# Designing a minibinder for a YdhG-like domain

The target was a YdhG-like domain-containing protein from Terriglobia.

Target sequence: MAAPVPPPNPEHLKFLAVYGPEITDLALAVRRLVMEEARGAVELIYDAYSAVASGYSFTGRPSDACIHIAVYAKWVNLGFTHGADLPDPQGILQGTGRQVRHIRIASVDDLKRPFVRKFVKAAVARAIRSDKPAAPASVVRAIYARRRRPL

Starting binder sequence: DEEKKLERILKESEKEVRRIEKNGKYNKDDIGTMLAFLSIAFGGNVKNKEIRKRLEKLVEKFIEFLE

Here is the predicted structure of the unmutated complex.
Amino acid sequence: MAAPVPPPNPEHLKFLAVYGPEITDLALAVRRLVMEEARGAVELIYDAYSAVASGYSFTGRPSDACIHIAVYAKWVNLGFTHGADLPDPQGILQGTGRQVRHIRIASVDDLKRPFVRKFVKAAVARAIRSDKPAAPASVVRAIYARRRRPL
Amino acid sequence: DEEKKLERILKESEKEVRRIEKNGKYNKDDIGTMLAFLSIAFGGNVKNKEIRKRLEKLVEKFIEFLE
Repeated sequence: MAAPVPPPNPEHLKFLAVYGPEITDLALAVRRLVMEEARGAVELIYDAYSAVASGYSFTGRPSDACIHIAVYAKWVNLGFTHGADLPDPQGILQGTGRQVRHIRIASVDDLKRPFVRKFVKAAVARAIRSDKPAAPASVVRAIYARRRRPL
Repeated sequence: DEEKKLERILKESEKEVRRIEKNGKYNKDDIGTMLAFLSIAFGGNVKNKEIRKRLEKLVEKFIEFLE
């Protein structure tokens, strides 16, 4: 049996509390799925302008994050930094930028769709690695002064 | 090396802003995704002043598009 996913950083939970229990639980479920697949990644946590967000980086550098989670009032976006490179023959991934793509997760049912874990696995398989892997950690990286939320 | 990666991210994002400004077609959900990505990639701890100024301008543009 694989080791359990690390518990959320307490500050992460504090940031998420503003979304209420339903969206917080959804965000944590998305987090669990991502961390189950991204064993060994550093979790970088942000209280950012448009969302409470987290990034998953095997090098510990924020710019190397392969996956991000962004929490909004009514849904969670599961983002892929190099989403345009992921196999997507059915055109499920959303986004018009050069590389970044996402999936909107509005409920546990959305999260249970098999393609969600498939995209996460593909992103992890392509993730940037270094000769000296970062120690796994869950850390608050930034708290932005300007934020737009129900606070 | 890190600065080279951040520079490429800025260049690509600035190109996207110019595209949106020119043709006016965008999806707010996509803008939100791009803004979250920038927030994560730069980590709120940008020491290089030129990079920070470009990032700040870019963030303001994406916020404007979200309105």

All structures and outcomes here were computed, with effects on binding inferred from predicted complexes and never measured.

## 1. Ile40Leu

Substituting Ile40Leu in the binder's second helix ranked worse than the starting design. Ile40 had rested against the target's strand residues Tyr46, Ala53, Gly55 and His68, with a backbone hydrogen bond to Tyr46. The leucine variant could not be placed reliably on the target. Both side chains are hydrophobic and equal in size, so this patch may depend on the branching of isoleucine.

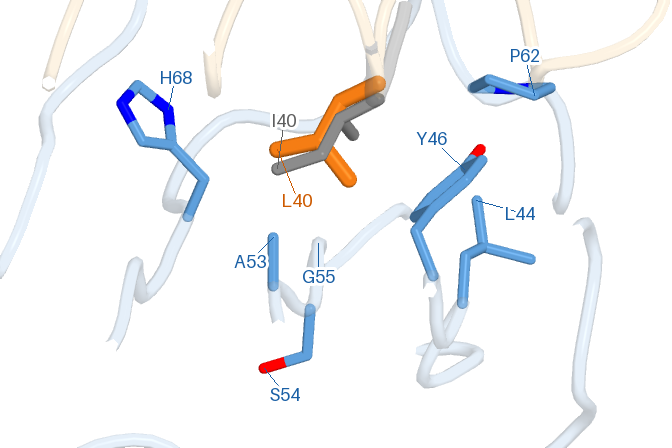
Ile40Leu beside target Tyr46, Ala53, Gly55 and His68, with the old side chain in gray, the new one in orange and target residues in blue. The close-ups each come from a single predicted structure, whose polar contacts are dashed; the text goes by what most predictions agree on, which may be fewer bonds.

## 2. Gly43Val

Gly43Val, in the loop after the second helix, also ranked worse than the starting design. The glycine had only grazed target Tyr46, Pro62, Arg141, Ala142 and Tyr144, and with valine the predicted binding mode was uncertain. Glycine fits tight spaces and allows backbone angles that valine resists, and either property could have mattered.

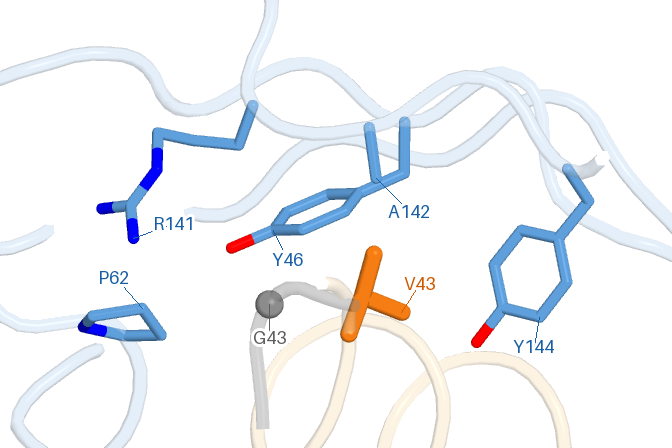
Gly43Val with target Tyr46, Pro62, Arg141, Ala142 and Tyr144.

## 3. Ala41Leu

With Ala41Leu in the second helix, the design ranked about the same, and the substitution was not kept. Alanine had made slight contact with Pro62 and Ser63 in a target helix. Leucine leaned against Ser63, while binder Met34 picked up a contact with target Val100. There seemed to be room for leucine, but little to gain from laying it on a small polar residue.

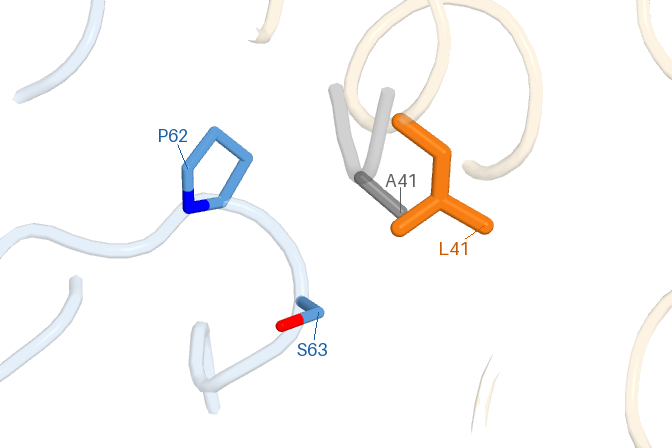
Ala41Leu next to target Pro62 and Ser63.

## 4. Ala41Trp

Ala41Trp ranked worse than the starting design. Alanine's light contact with target Pro62 and Ser63 gave way to a complex too uncertain to interpret. Since leucine had been tolerated, the larger, rigid indole ring probably exceeded the available space.

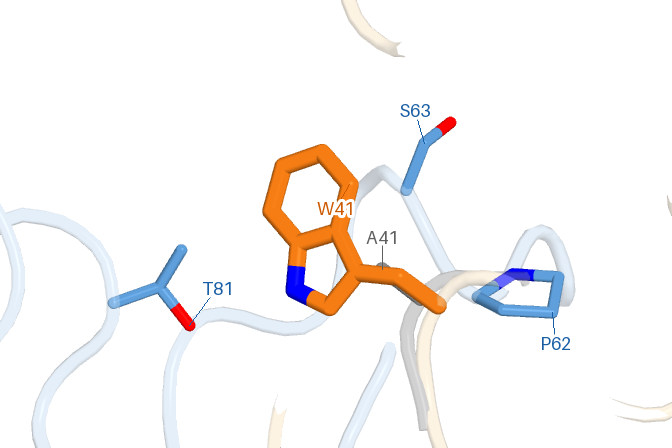
Ala41Trp with target Pro62, Ser63 and Thr81.

## 5. Thr33Asn

Thr33Asn, in the second helix, ranked better and became the best design so far. Threonine had hydrogen-bonded to target Asn77 and His102. Asparagine still lay against His102 but bonded to His68, another strand residue, suggesting that its longer reach and amide group suited this polar patch.

Other contacts shifted too. Binder Glu16 and Arg19 engaged target Thr96, and binder Met34 met target Val100, while binder Asp30 stopped resting on target Gly95. The benefit may therefore have extended beyond the new bond to His68.

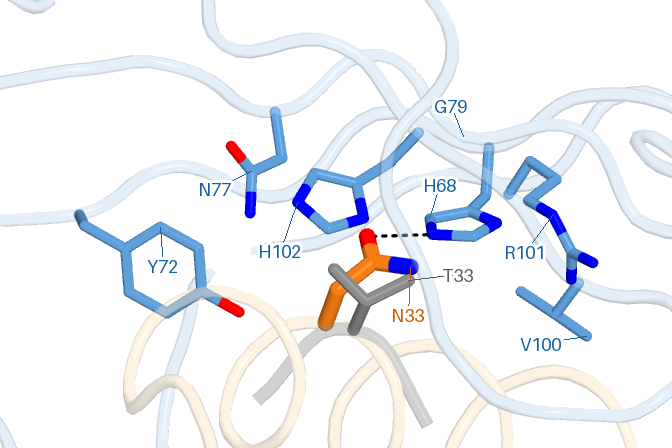
Thr33Asn among target His68, Tyr72, Asn77 and His102.

## 6. Ala41Gly

On the Asn33 design, Ala41Gly ranked far worse. Alanine had only brushed target Pro62 and Ser63, yet without its methyl group no dependable complex was predicted. Such slight contacts hardly explain the drop. A plausible reason is that glycine destabilizes helices, whereas alanine and the tolerated leucine both favor them.

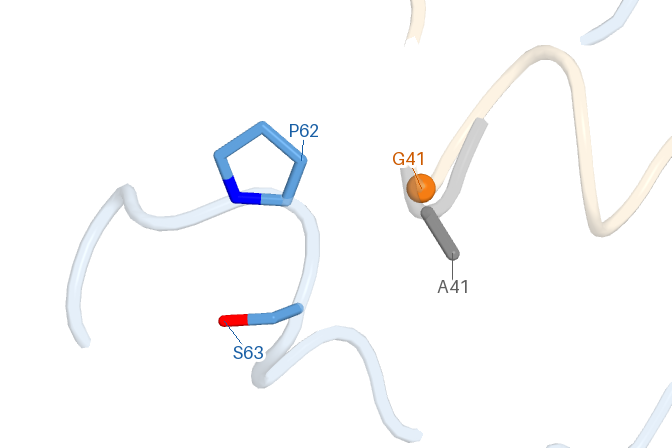
Ala41Gly beside target Pro62 and Ser63.

## 7. Asp29Gly

The design carrying Asp29Gly in the second helix ranked worse than the best so far. Asp29 had hydrogen-bonded to target Trp75, Asn77 and His102 and formed a salt bridge with Arg104. Glycine kept only a faint contact with Asn77. Binder Phe37 and Ile40 gained contacts with target His68 and Ser54, respectively, but these apparently could not replace the carboxylate's polar network.

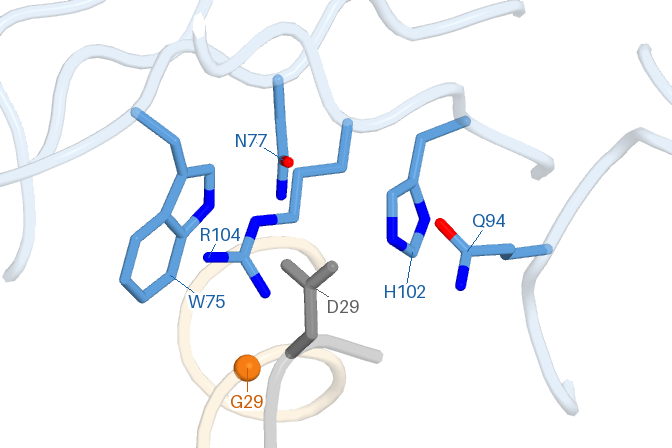
Asp29Gly with target Trp75, Asn77, His102 and Arg104.

## 8. Ala36Leu

Ala36Leu ranked far worse than the best design so far. Ala36, in the second helix, had sat in light contact with target Ala70 and Tyr72, and the leucine variant had no trustworthy placement. Sparse contact need not mean spare room: the helix probably lay too close to the target here to admit a larger side chain.

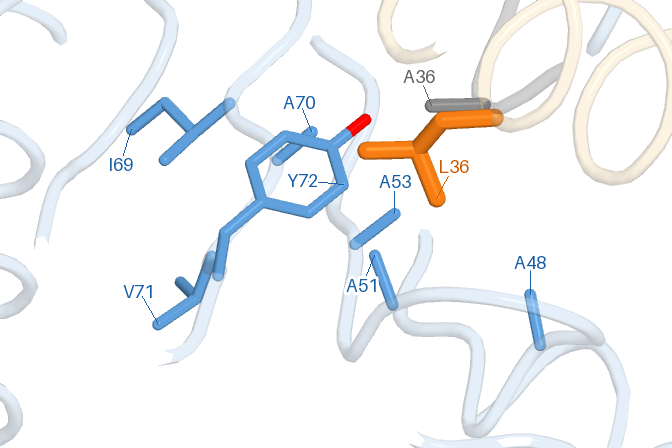
The Ala36Leu variant laid onto the earlier design's pose, with target Ala48, Ala51, Ala53, Ala70 and Tyr72.

## 9. Lys5Glu

Reversing a charge in the first helix with Lys5Glu gave a design that ranked worse. Lysine had lain against target Ser63 and formed a salt bridge with Asp64, whereas glutamate scarcely reached Ser63. Binder Glu2 also lost its hydrogen bond to target Ser63, and binder Glu16 its close fit against target Thr96. Either the missing salt bridge or a new negative charge near Asp64 could have been responsible.

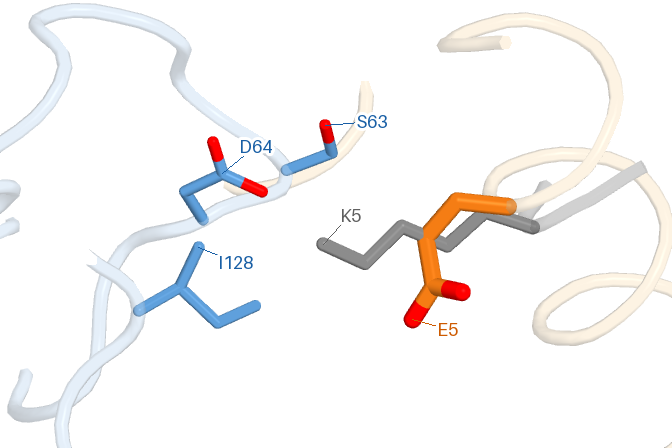
Lys5Glu near target Ser63, Asp64 and Ile128.

## 10. Asn33Ile

Asn33Ile ranked far worse, so asparagine stayed. It had hydrogen-bonded to target His68 and rested on His102, but with isoleucine the model could not settle on a credible complex. Isoleucine lacks the hydrogen-bonding group that threonine and asparagine both offered, and its added bulk may also have fitted poorly.

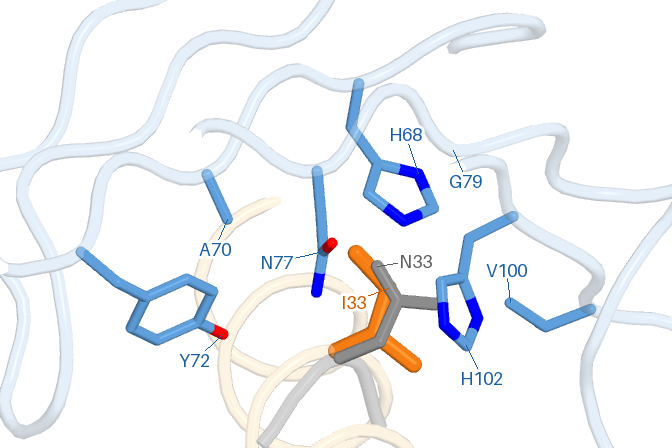
Asn33Ile among target His68, Tyr72, Asn77 and His102.

## 11. Glu12Asp

Shortening an acidic side chain in the first helix with Glu12Asp ranked better, and the best design so far now carried both Asp12 and Asn33. Glutamate had lain against Arg98 in a target loop. Aspartate kept that contact and added a salt bridge, presumably because its carboxylate sat better against the arginine's positive charge.

Binder Ala41 also gained a backbone-to-backbone hydrogen bond with target Ser63. Binder Arg8 came close to target Arg98, but any repulsion between them did not cancel the gain.

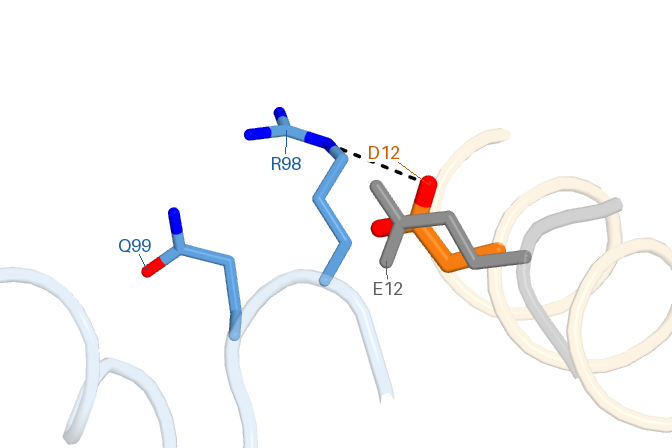
Glu12Asp beside target Arg98 and Gln99.

## 12. Gly43Trp

Against the updated best design, Gly43Trp ranked far worse. Tryptophan pressed against target Tyr46, Ala142 and Tyr144, which glycine had only skimmed, and a few contacts appeared elsewhere. However, backbone hydrogen bonds were lost from binder Asn33 to target Tyr72, from Ser39 to target Tyr144 and from Ala41 to target Ser63, although Ser39 bonded to Tyr144 in another way. Together with the valine result, this suggested that a bulky residue here disturbed the seating of the neighboring helix.

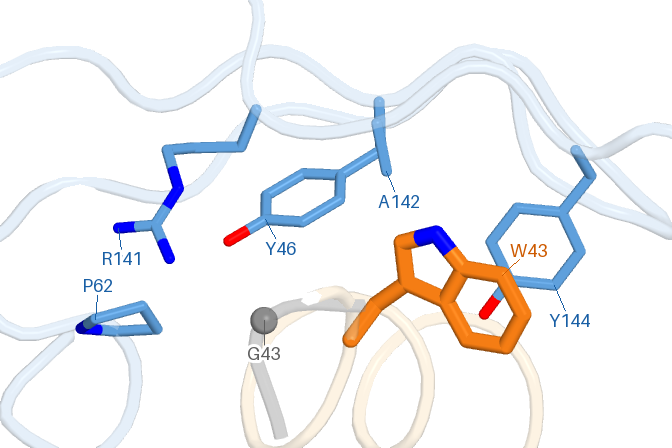
Gly43Trp with target Tyr46, Pro62, Arg141, Ala142 and Tyr144.

## 13. Glu16Gln

Glu16Gln, in the first helix, ranked about the same and was not carried forward. Both residues hydrogen-bonded to target Thr96, with glutamine resting on Gly97 where glutamate had rested on Thr96. Binder Arg19 switched to the backbone of Thr96, and binder Asp30 gained contacts with the same target loop. The negative charge seemed dispensable when an amide could supply the hydrogen bond.

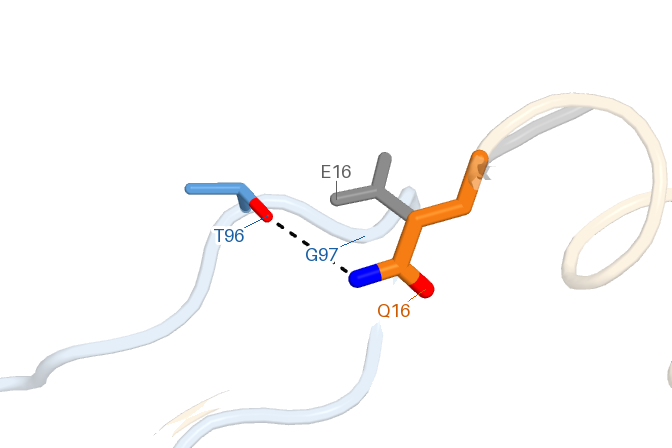
Glu16Gln next to target Thr96 and Gly97.

## 14. Glu2Leu

Near the start of the first helix, Glu2Leu ranked worse than the best design so far. Glutamate had formed a salt bridge with target Arg61 and a hydrogen bond with Ser63. Leucine could make neither and only brushed Ser63. Binder Lys5 gained a hydrogen bond to the backbone of target Ser63, but this polar edge appeared to prefer the acidic side chain.

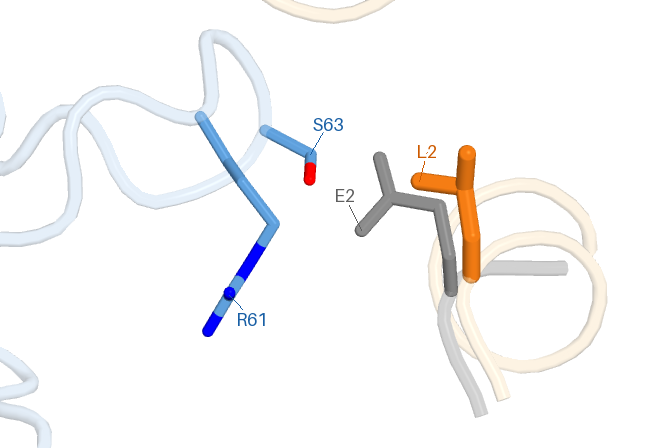
Glu2Leu beside target Arg61 and Ser63.

## 15. Asn33Met

The Asn33Met variant ranked far worse. Methionine lay against target His68, Asn77 and His102, but lacked asparagine's hydrogen bond to His68 and its backbone bond to Tyr72. Binder Phe37 gained contact with target His68, while binder Asp29 no longer rested on target His102 and binder Ala41 lost its backbone bond to target Ser63. With flexible methionine faring as poorly as branched isoleucine, the site seemed to need a compact polar residue.

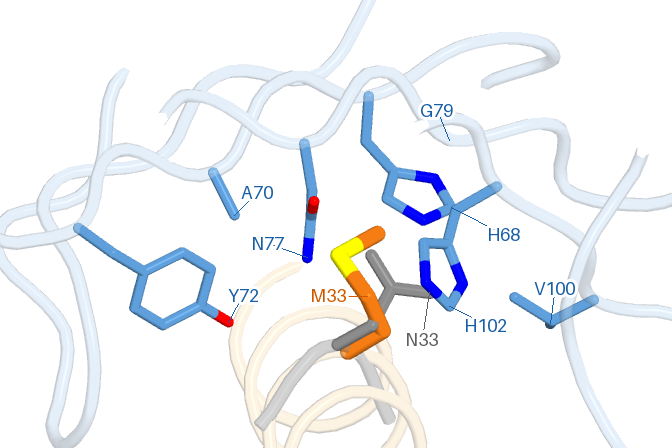
Asn33Met among target His68, Tyr72, Asn77 and His102.

## 16. Ser39Ile

Ser39Ile, in the second helix, ranked far worse than the best design so far. Serine had nestled against target Tyr144 and made a backbone hydrogen bond to it. Isoleucine touched Tyr46 and Ala48 as well as Tyr144, but that bond disappeared. So did the backbone bond from binder Gly44 to Tyr144 and the contact between binder Met34 and target Val100. The larger side chain may have nudged Tyr144 out of hydrogen-bonding position.

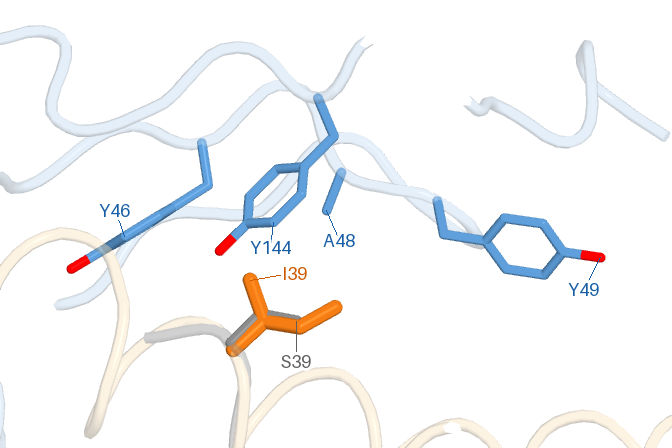
Ser39Ile with target Tyr46, Ala48, Tyr49 and Tyr144.

## 17. Lys5Ala

Lys5Ala ranked about the same as the best design so far, which kept its lysine. Alanine gave up the salt bridge with target Asp64 and hardly touched Ser63. Binder Glu2 lost its hydrogen bond to target Ser63 but settled against Arg61, and binder Asn33 lost its backbone bond to target Tyr72. The lysine's salt bridge thus seemed to contribute little, making repulsion from Asp64 the likelier explanation for Lys5Glu in step 9.

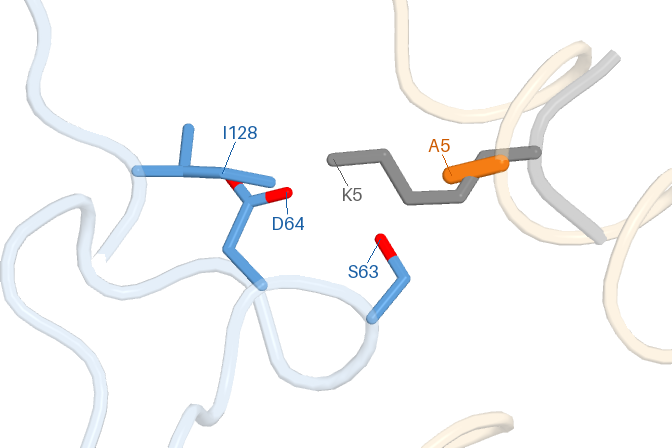
Lys5Ala near target Ser63, Asp64 and Ile128.

## 18. Ala36Phe

With Ala36Phe, the design ranked far worse. The ring pressed on target Ser50, Ala51, Ala70 and Tyr72, where alanine had made only glancing contact. Elsewhere, binder Glu16, Met34 and Ile40 lost their close contacts with target Thr96, Val100 and Ala53, respectively, and binder Glu2 approached the like-charged target Asp64. Binder Asp30 did gain contact with target Gly95. As with leucine, the extra bulk probably kept the helix from seating properly.

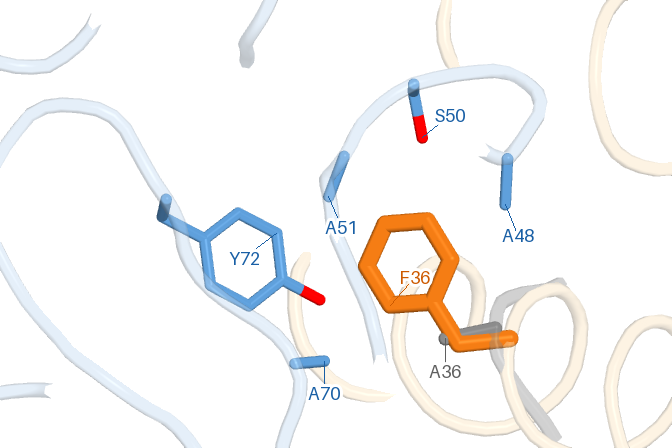
Ala36Phe with target Ala48, Ser50, Ala51, Ala70 and Tyr72.

## 19. Gly32Leu

Gly32Leu, in the second helix, ranked better and was kept. Glycine had offered only backbone hydrogen bonds, to target Ser50 and Tyr72. Leucine retained the bond to Tyr72 and laid its side chain against the aromatic loop residues Tyr72 and Trp75. The bond to Ser50 was lost, as was binder Asn33's backbone bond to Tyr72. The new hydrophobic contact likely outweighed these losses, and replacing glycine may also have steadied the helix.

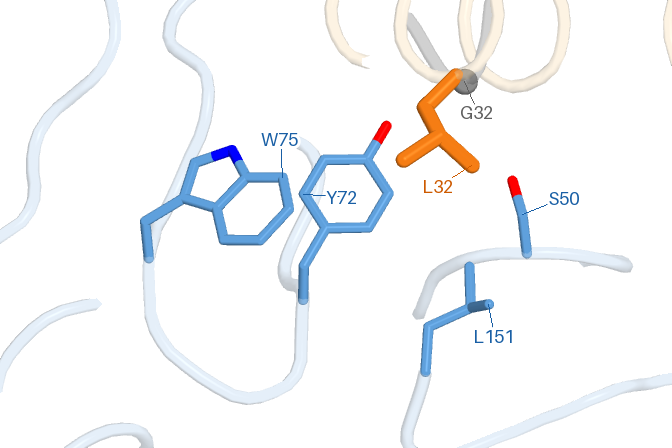
Gly32Leu beside target Ser50, Tyr72, Trp75 and Leu151.

## The final design

The best design overall combined Thr33Asn, Glu12Asp and Gly32Leu. It ranked far better than the starting design, and its interface was predicted with confidence.

Final binder sequence: DEEKKLERILKDSEKEVRRIEKNGKYNKDDILNMLAFLSIAFGGNVKNKEIRKRLEKLVEKFIEFLE

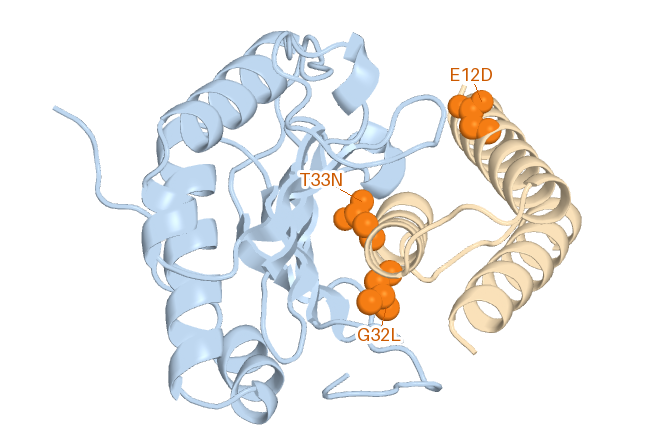
The whole final complex, with the target in pale blue, the binder in pale orange and the side chains changed from the start as orange spheres.

## What the predictions favor against this target

The binder's second helix and the loop after it carried most of the modelled interface. The predictions favored a hydrophobic residue such as leucine at position 32, against target Tyr72 and Trp75, and a compact polar one at 33, where asparagine reached target His68. They also favored aspartate at 29, near target Arg104, and isoleucine over leucine at 40, on the target's strands. Binder Met34 and Phe37 covered target Val100, Ile63 met target Tyr49 and Glu60 paired with target Arg146, but none of these was varied.

In the first helix, acidic residues facing target arginines were preferred: Glu2 at Arg61 and Asp12 at Arg98. Position 16 accepted glutamate or glutamine beside target Thr96. Position 5 accepted lysine or alanine, but glutamate was disfavored near target Asp64.

The predictions argued against enlarging binder Ala36, Ser39 or Gly43, against hydrophobic residues at 33, and against glycine or tryptophan at 41, where alanine or leucine served. Bulkier residues at 36, 39 and 43 could touch more of the target and still rank far worse, with contacts or backbone hydrogen bonds lost elsewhere. Extra hydrophobic bulk was favored only at position 32, where the target offered an aromatic surface to receive it.